# Mutating a minibinder against an HPr family phosphocarrier protein

The target is an HPr family phosphocarrier protein from a Gammaproteobacteria bacterium: MREFDFKVHHRHGLHARPAAHVVAMTSEFDSRVRVIYNNQEVDGKSILGLLSLAAPHGACVRVKVDGPDERQVQARLLALFDHTNQEFIPSDTNE

The starting binder is a three-helix design of 63 residues: SEEEEEIKEIITILQKNMPIEVKTKGLSKEAREQLIKDYQQFIDLLKKGGLNGEEAFQKKFAQ

Predicted starting complex, target first:
Amino acid sequence: MREFDFKVHHRHGLHARPAAHVVAMTSEFDSRVRVIYNNQEVDGKSILGLLSLAAPHGACVRVKVDGPDERQVQARLLALFDHTNQEFIPSDTNE
Amino acid sequence: SEEEEEIKEIITILQKNMPIEVKTKGLSKEAREQLIKDYQQFIDLLKKGGLNGEEAFQKKFAQ
């Protein structure tokens, strides 16, 4: 199982467009995907589920991925959010 | 025009995802029917109100 966080950098939060891109990707894989925000846990393969989180801009969202392709899902999710957030990237990075 | 293309893209993804989610979730018959209705309602709101329809739909599910 892989467990990681990502930050919602989308200006309008985790709205329909970013949620749809997440689901289009996660639906290609066999792993179970759970997304957690504000004590709510939803199916990361459900666009309606992701929208119900109502995660705003700047929210930190926890993801749990468990399955045969969990490494690929994690890599794809991290790349997806990094790519779509080019305009707002926190400069405070520690090595 | 830019908003219209975004809305069309979102609707296309919703229509693709709906049958996948219905098939894979192991829902009761009643829950499956309600899920299909929720997808259709969201699509209809987007067609009528664009991104405002998305906000209205999110409020419904965020309780």
């Amino acid at each position: 199982m892989r467990e990681f966080d990502f930050k919602v950098h989308h200006r309008h939060g985790l709205h329909a467009r970013p949620a749809a891109h997440v689901v289009a990707m996660t639906s290609e894989f066999d792993s179970r995907v759970r997304v957690i925000y504000n004590n709510q846990e939803v199916d990361g393969k459900s666009i309606l589920g992701l929208l119900s989180l109502a995660a705003p801009h700047g929210a930190c969202v926890r993801v749990k991925v468990d399955g045969p392709d969990e490494r690929q899902v994690q890599a794809r999710l991290l790349a997806l959010f990094d790519h779509t957030n080019q305009e707002f990237i926190p400069s405070d990075t520690n090595e | 025009s830019e908003e219209e293309e975004e809305i069309k893209e979102i609707i296309t993804i919703l229509q693709k995802n709906m049958p996948i989610e219905v098939k894979t979730k192991g829902l009761s018959k009643e829950a499956r029917e309600q899920l299909i209705k929720d997808y259709q309602q969201f699509i209809d709101l987007l067609k009528k109100g664009g991104l405002n329809g998305e906000e209205a739909f999110q409020k419904k599910f965020a309780q």

The site on the target includes the helical residues A16, R17, A20, V23, A24 and S27, and a second helical patch of I47, L48, L51 and S52. Around them lie the loop residues L14, H15, K45, S46 and A54 and the strand residue D43.

All structures and binding outcomes here are computed rather than measured. Each trial mutates the baseline, the best design so far, and is compared with it.

## Trial 1: E54A+A62V

What comes of making two mutations together in helix 3? Computed binding goes up, and both enter the baseline.

Binder E54 lies against target H15 and A16 and hydrogen-bonds to the A16 backbone, whereas alanine only grazes A16. At binder position 62, valine turns a faint touch on target S52 into packing against target S52 and A54. Binder I10, I13 and F42 also gain contacts with target A20, A24 and I47, respectively. Closer packing may outweigh the lost hydrogen bond, but neither mutation can be credited alone.

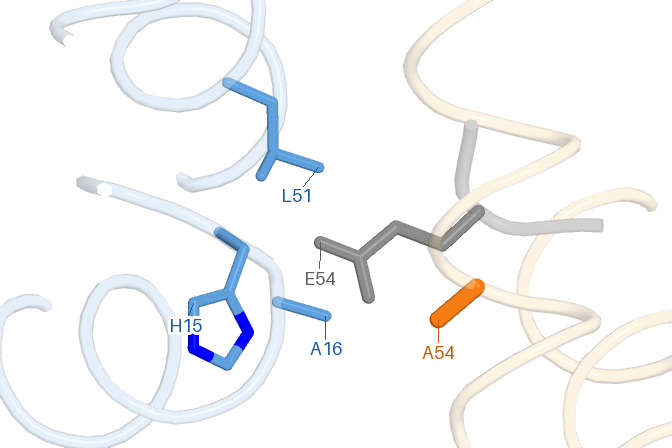
E54A is shown with target H15, A16 and L51, with the old side chain gray, the new one orange and target residues blue, as in all close-ups. In every panel, a dashed line is a polar contact in that particular model; the description keeps to bonds found in a majority of the models.

## Trial 2: I13M

Does a methionine in helix 1 change anything? The mutation is predicted to be neutral, so the baseline stays.

Binder I13 rests on target A20 and A24. Methionine keeps A20 and exchanges A24 for target H21, while binder I10 loses its contact with A20. One nonpolar side chain seems to cover these small alanines about as well as the other.

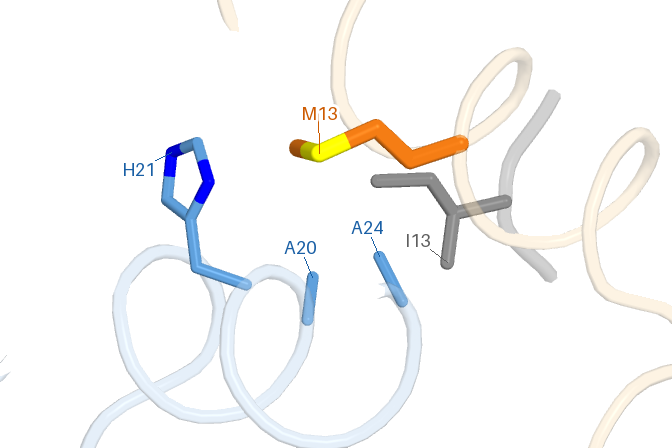
I13M is shown with target A20, H21 and A24.

## Trial 3: L35Y

How does a tyrosine fare at this helix 2 position? The variant is inferior by the score and is set aside.

Binder L35 only brushes target L48, while tyrosine packs against it and hydrogen-bonds to target S46. Binder E6 and Q58 gain contacts too, but I10, I13 and D38 lose theirs with target R17, A20 and L48, respectively. The bulky ring may buy its local gains by disturbing the fit elsewhere.

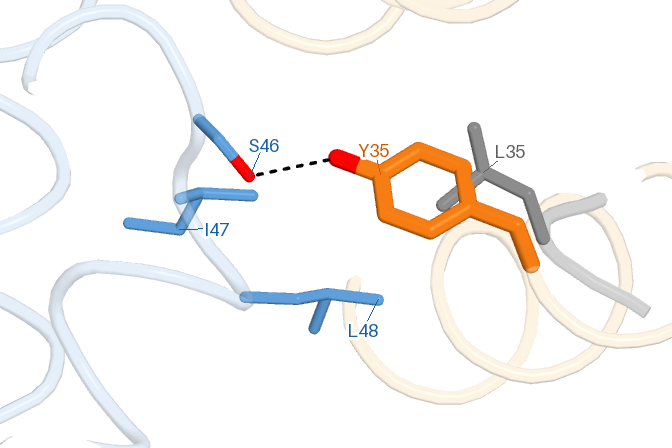
L35Y is shown with target S46, I47 and L48.

## Trial 4: I13S+F57L

What if side chains in helices 1 and 3 both shrink? Computed binding drops sharply, and the pair is discarded.

In the baseline, binder I13 covers target A20 and A24, and binder F57 lies on target L48 and L51. The variant has no reliable pose from which to read new contacts. Removing nonpolar surface from both patches is a plausible cause, though each mutation's share is unknown.

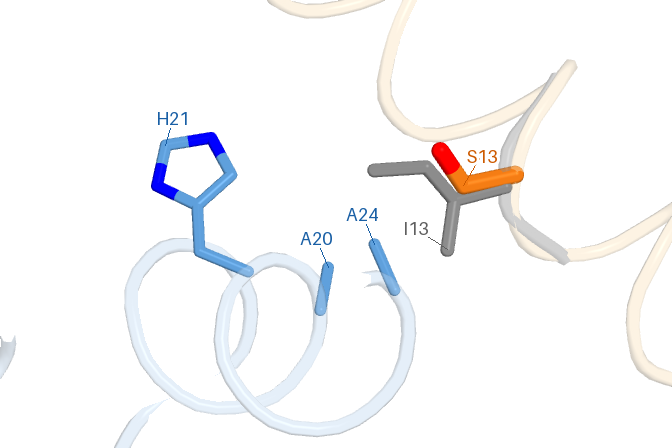
I13S is shown with target A20, H21 and A24.

## Trial 5: I13V

Can valine stand in for isoleucine here? Computed binding is essentially unchanged, and I13 remains.

Valine holds on to target A20 and meets V23 in place of A24, while binder D38 loses contact with target L48. As with methionine, this suggests that nonpolar character matters more here than exact shape.

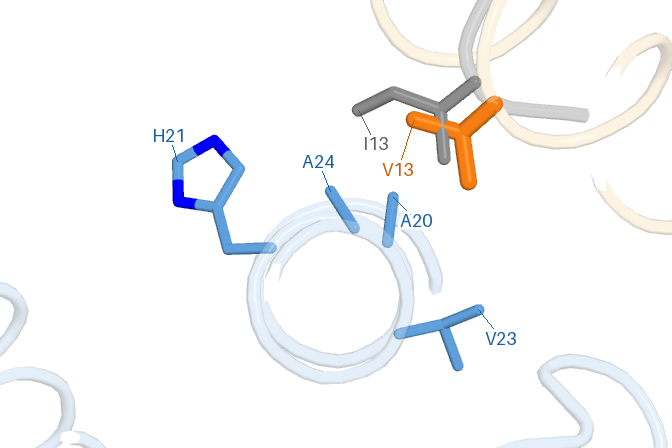
I13V is shown with target A20, H21, V23 and A24.

## Trial 6: F57R+Q58E

What do two neighboring charges do in helix 3? They are predicted to be strongly deleterious and are not kept.

Binder F57 packs against target L48 and L51, and binder Q58 touches L51 and hydrogen-bonds to the backbone of target L14 and L51. The variant cannot be placed with confidence. Arginine is a poor match for a leucine surface, and glutamate lacks glutamine's hydrogen-bond donor, so either or both could be responsible.

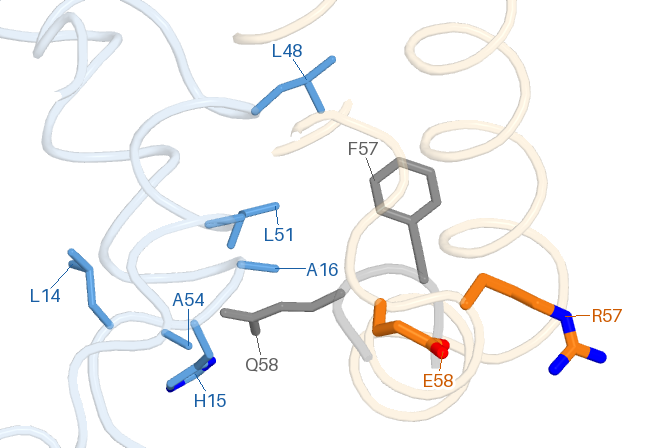
F57R+Q58E is shown with target L14, H15, A16, L48, L51 and A54.

## Trial 7: N17L

How does leucine compare with asparagine in helix 1? It is predicted to diminish binding, so N17 stays.

Binder N17 packs against target V23 and hydrogen-bonds to the V23 backbone and to target S27. Leucine preserves the packing but its side chain can form neither bond, which probably accounts for the decline.

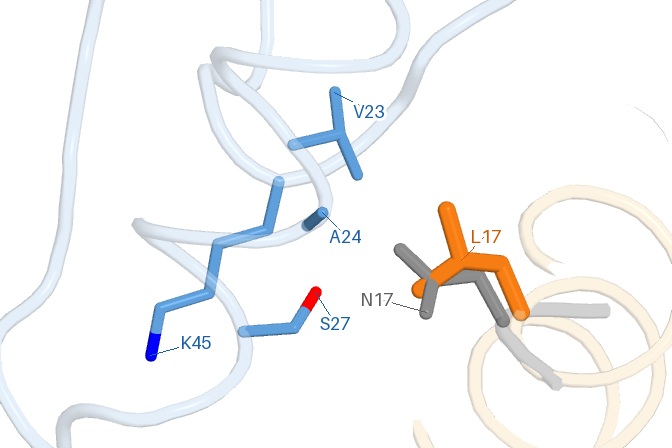
N17L is shown with target V23, A24, S27 and K45.

## Trial 8: I13R

What happens with arginine at binder position 13? The variant is far inferior by the score and is dropped.

Isoleucine's packing on target A20 and A24 gives way to a complex with no trustworthy pose. Since methionine and valine are tolerated, the likely difficulty is a long, charged side chain over alanines that offer it no partner.

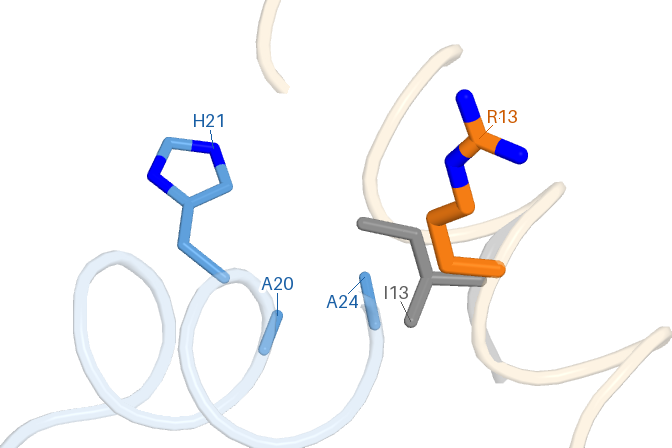
I13R is shown with target A20, H21 and A24.

## Trial 9: Y39W

What follows from enlarging an aromatic residue in helix 2? Computed binding falls steeply, and the baseline keeps Y39.

Binder Y39 sits against target I47 and L48, but the tryptophan variant yields no dependable pose. The larger double ring may not fit that space, or the tyrosine hydroxyl may matter in a way the contacts do not reveal.

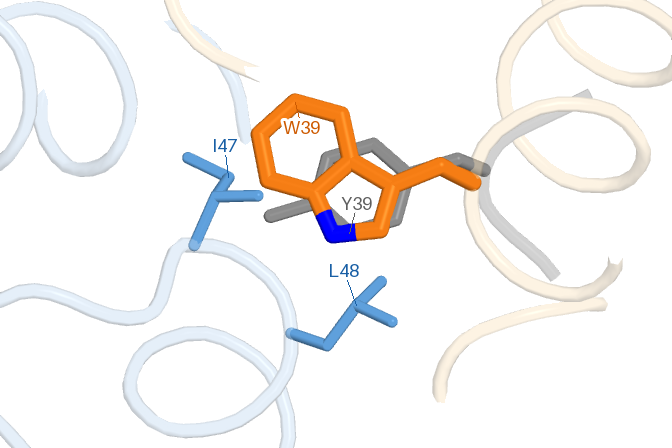
Y39W is shown with target I47 and L48.

## Trial 10: E21S

What is the effect of replacing a helix 1 glutamate with serine? It is predicted to boost binding and joins the baseline.

Binder E21 packs against target S46 and hydrogen-bonds to it, while serine makes no consistent target contact in this model. The contacts do not explain the gain. One possibility is that the long glutamate is costly to hold in place.

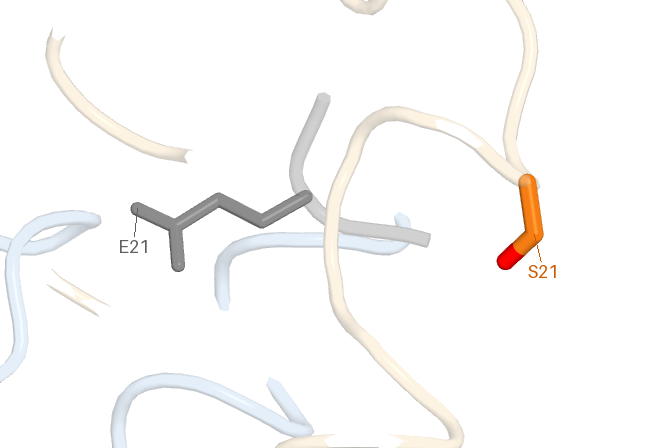
E21S is shown with no target residue close enough to be drawn.

## Trial 11: L14A

How does trimming a helix 1 leucine to alanine turn out? The variant is superior by the score and becomes the baseline.

Binder L14 packs against target I47. Alanine gives up that contact, and the pose shifts. Binder E6 takes over the salt bridge to target R17 from E9, and binder I10 leaves target A16. Binder N17 trades packing on target A24 for V23 and gains a hydrogen bond to the target K45 backbone. The smaller side chain may let helix 1 settle into a more favorable position.

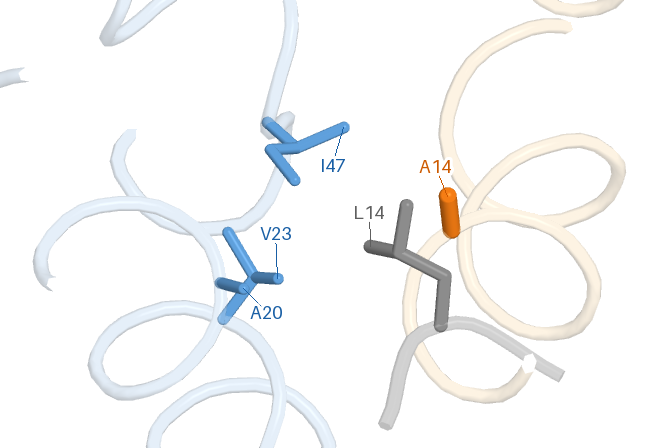
L14A is shown with target A20, V23 and I47.

## Trial 12: F61L

Does swapping phenylalanine for leucine in helix 3 matter? The effect is predicted to be neutral, and F61 is retained.

Binder F61 contacts target L48 and S52, whereas leucine contacts L51 and S52. A hydrogen bond that binder S21 makes to target S46 in the current baseline also disappears. Exchanging one target leucine for another apparently leaves comparable nonpolar cover.

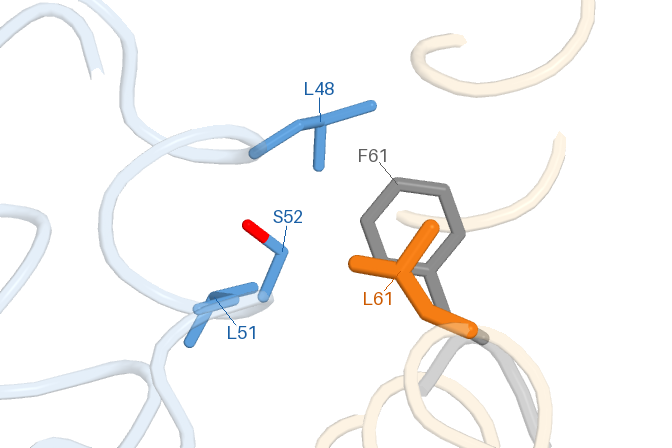
F61L is shown with target L48, L51 and S52.

## Trial 13: I20H

What does histidine do at binder position 20, in helix 1? Computed binding goes down, and the mutation is left behind.

Binder I20 only skims target S27 and K45, and histidine has no lasting contact. Binder I13 gains target V23, but N17 loses it, S21 loses its bond to target S46, and F61 leaves target L48. The cost therefore seems indirect, arising from how the rest of the binder sits.

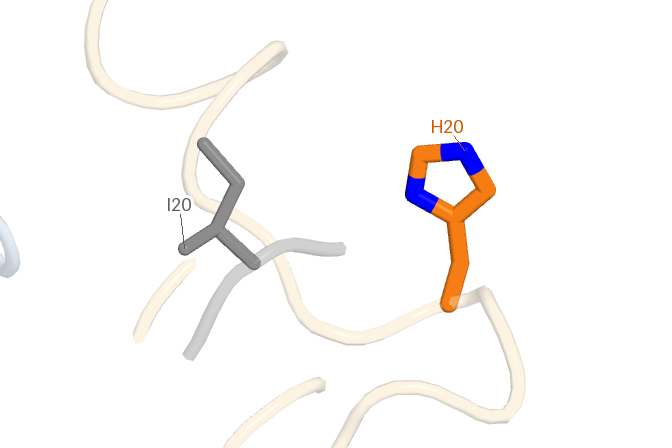
I20H is shown with no target residue close enough to be drawn.

## Trial 14: T24N

How does one polar residue compare with another at this helix 1 position? The two are about level by the score, so the baseline is unchanged.

Binder T24 makes glancing contact with target D43, and asparagine makes no steady contact. With so little to lose, this position probably contributes little to the interface.

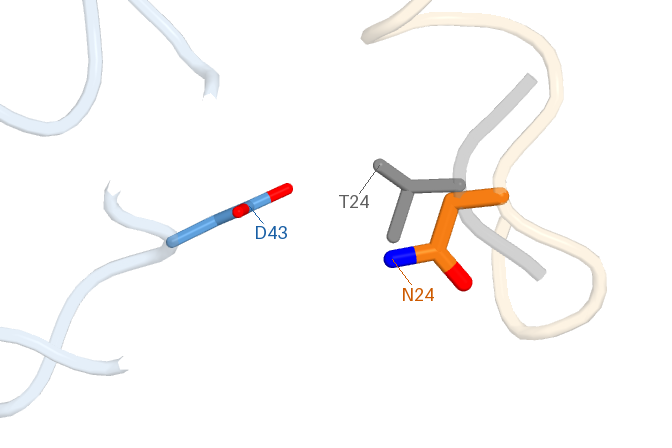
T24N is shown with target D43.

## Trial 15: I20Y+D38M

What results from larger side chains in helices 1 and 2? The pair is predicted to diminish binding greatly and is not adopted.

Tyrosine loses binder I20's faint contacts with target S27 and K45, and binder M38 merely grazes target L48, as D38 does. Binder I13 picks up target V23, and N17 and Y39 pick up S46. However, binder I10, N17 and S21 lose contacts with target R17, V23 and S46, respectively. The last two losses echo I20H, hinting that a ring here unsettles helix 1, but D38M may also contribute.

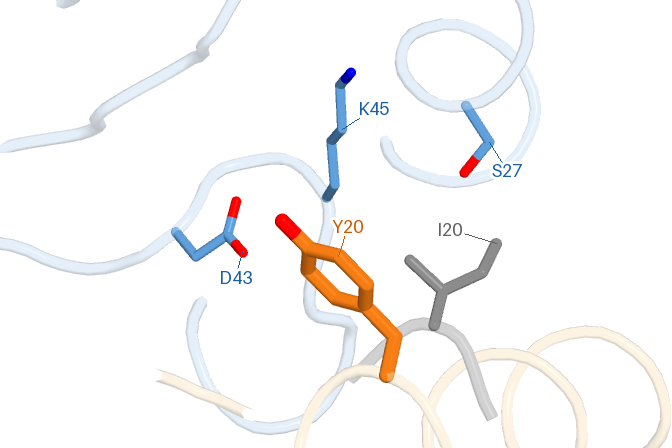
I20Y is shown with target S27, D43 and K45.

## Trial 16: N17H

Can histidine take the place of the helix 1 asparagine? It is predicted to be highly deleterious, and N17 stays.

In this baseline, binder N17 packs against target V23 and I47 and hydrogen-bonds to the backbone of K45 and I47. Histidine keeps V23 and bonds to target S27 instead. Binder S21 and Y39 also lose target S46 and I47, respectively. Together with N17L, this suggests a need for the compact amide's hydrogen-bonding geometry, which polarity alone does not supply.

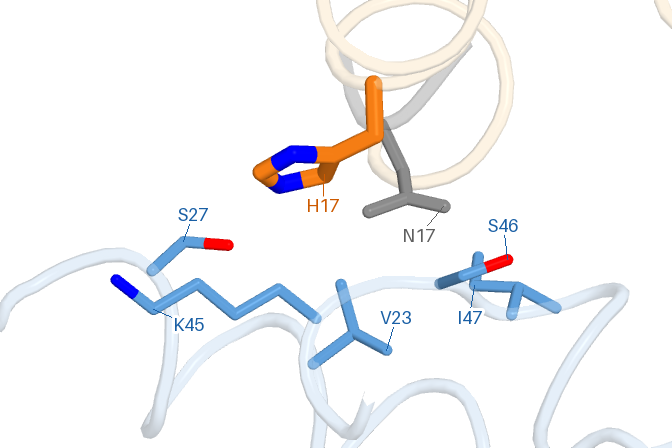
N17H is shown with target V23, S27, K45, S46 and I47.

## Trial 17: S21D

What does aspartate bring to binder position 21? It is predicted to be beneficial and is carried forward.

Like serine, aspartate hydrogen-bonds to target S46, and it adds packing against that residue. It also brings a negative charge close to target D43, so charge repulsion alone is an unlikely explanation for the earlier E21S result. A short side chain may reach S46 more comfortably than glutamate, although the pose has shifted since glutamate was present.

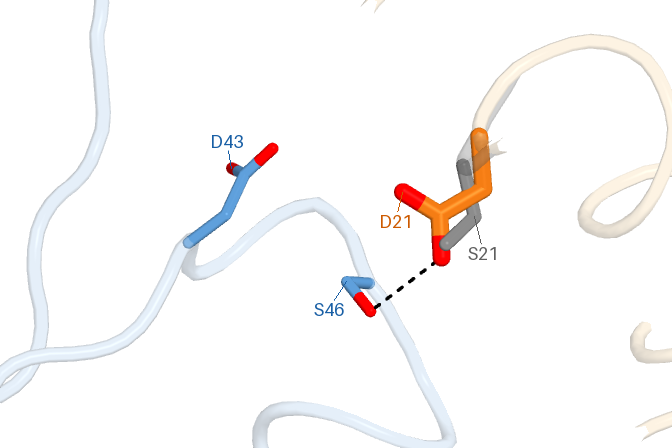
S21D is shown with target D43 and S46.

## The resulting design

The best design overall carries L14A+E21D+E54A+A62V relative to the start. It is far superior to the start by the score, and its interface is predicted with confidence.

Its sequence is: SEEEEEIKEIITIAQKNMPIDVKTKGLSKEAREQLIKDYQQFIDLLKKGGLNGAEAFQKKFVQ

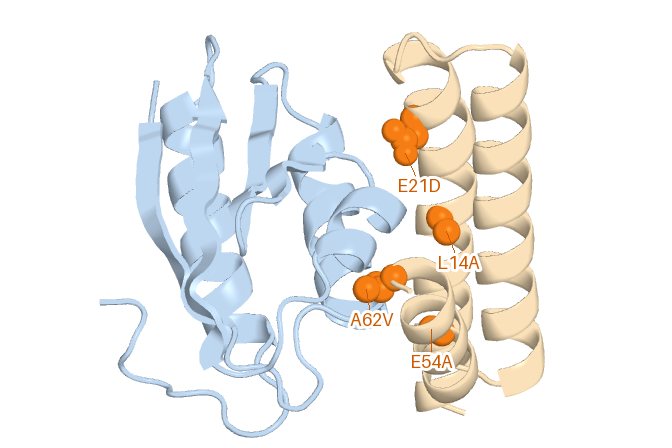
The whole final complex is shown with the target pale blue, the binder pale orange and the side chains that differ from the start as orange spheres.

## What this target wants from a binder

The predictions favor nonpolar cover over target I47, L48 and L51, supplied by binder Y39, F42 and F57. Binder F61 and V62 extend it toward target S52 and A54, and leucine serves about as well at 61. Over target A20 and A24, the models favor binder I10 and I13, with valine or methionine also acceptable at 13.

The modelled polar anchors are binder E6, paired with target R17, and the amides of binder N17 and Q58, which bond to the target backbone. At binder position 21, aspartate facing target S46 fares best. Alanine is favored over leucine at binder position 14, and E54A+A62V is favored as a pair.

The predictions argue against arginine at binder position 13, leucine or histidine at 17, histidine at 20, tyrosine at 35 and tryptophan at 39. They also disfavor I13S+F57L, F57R+Q58E and I20Y+D38M, each judged only as a pair. Overall, they favor side chains that let the whole binder sit well, even at the price of a local contact.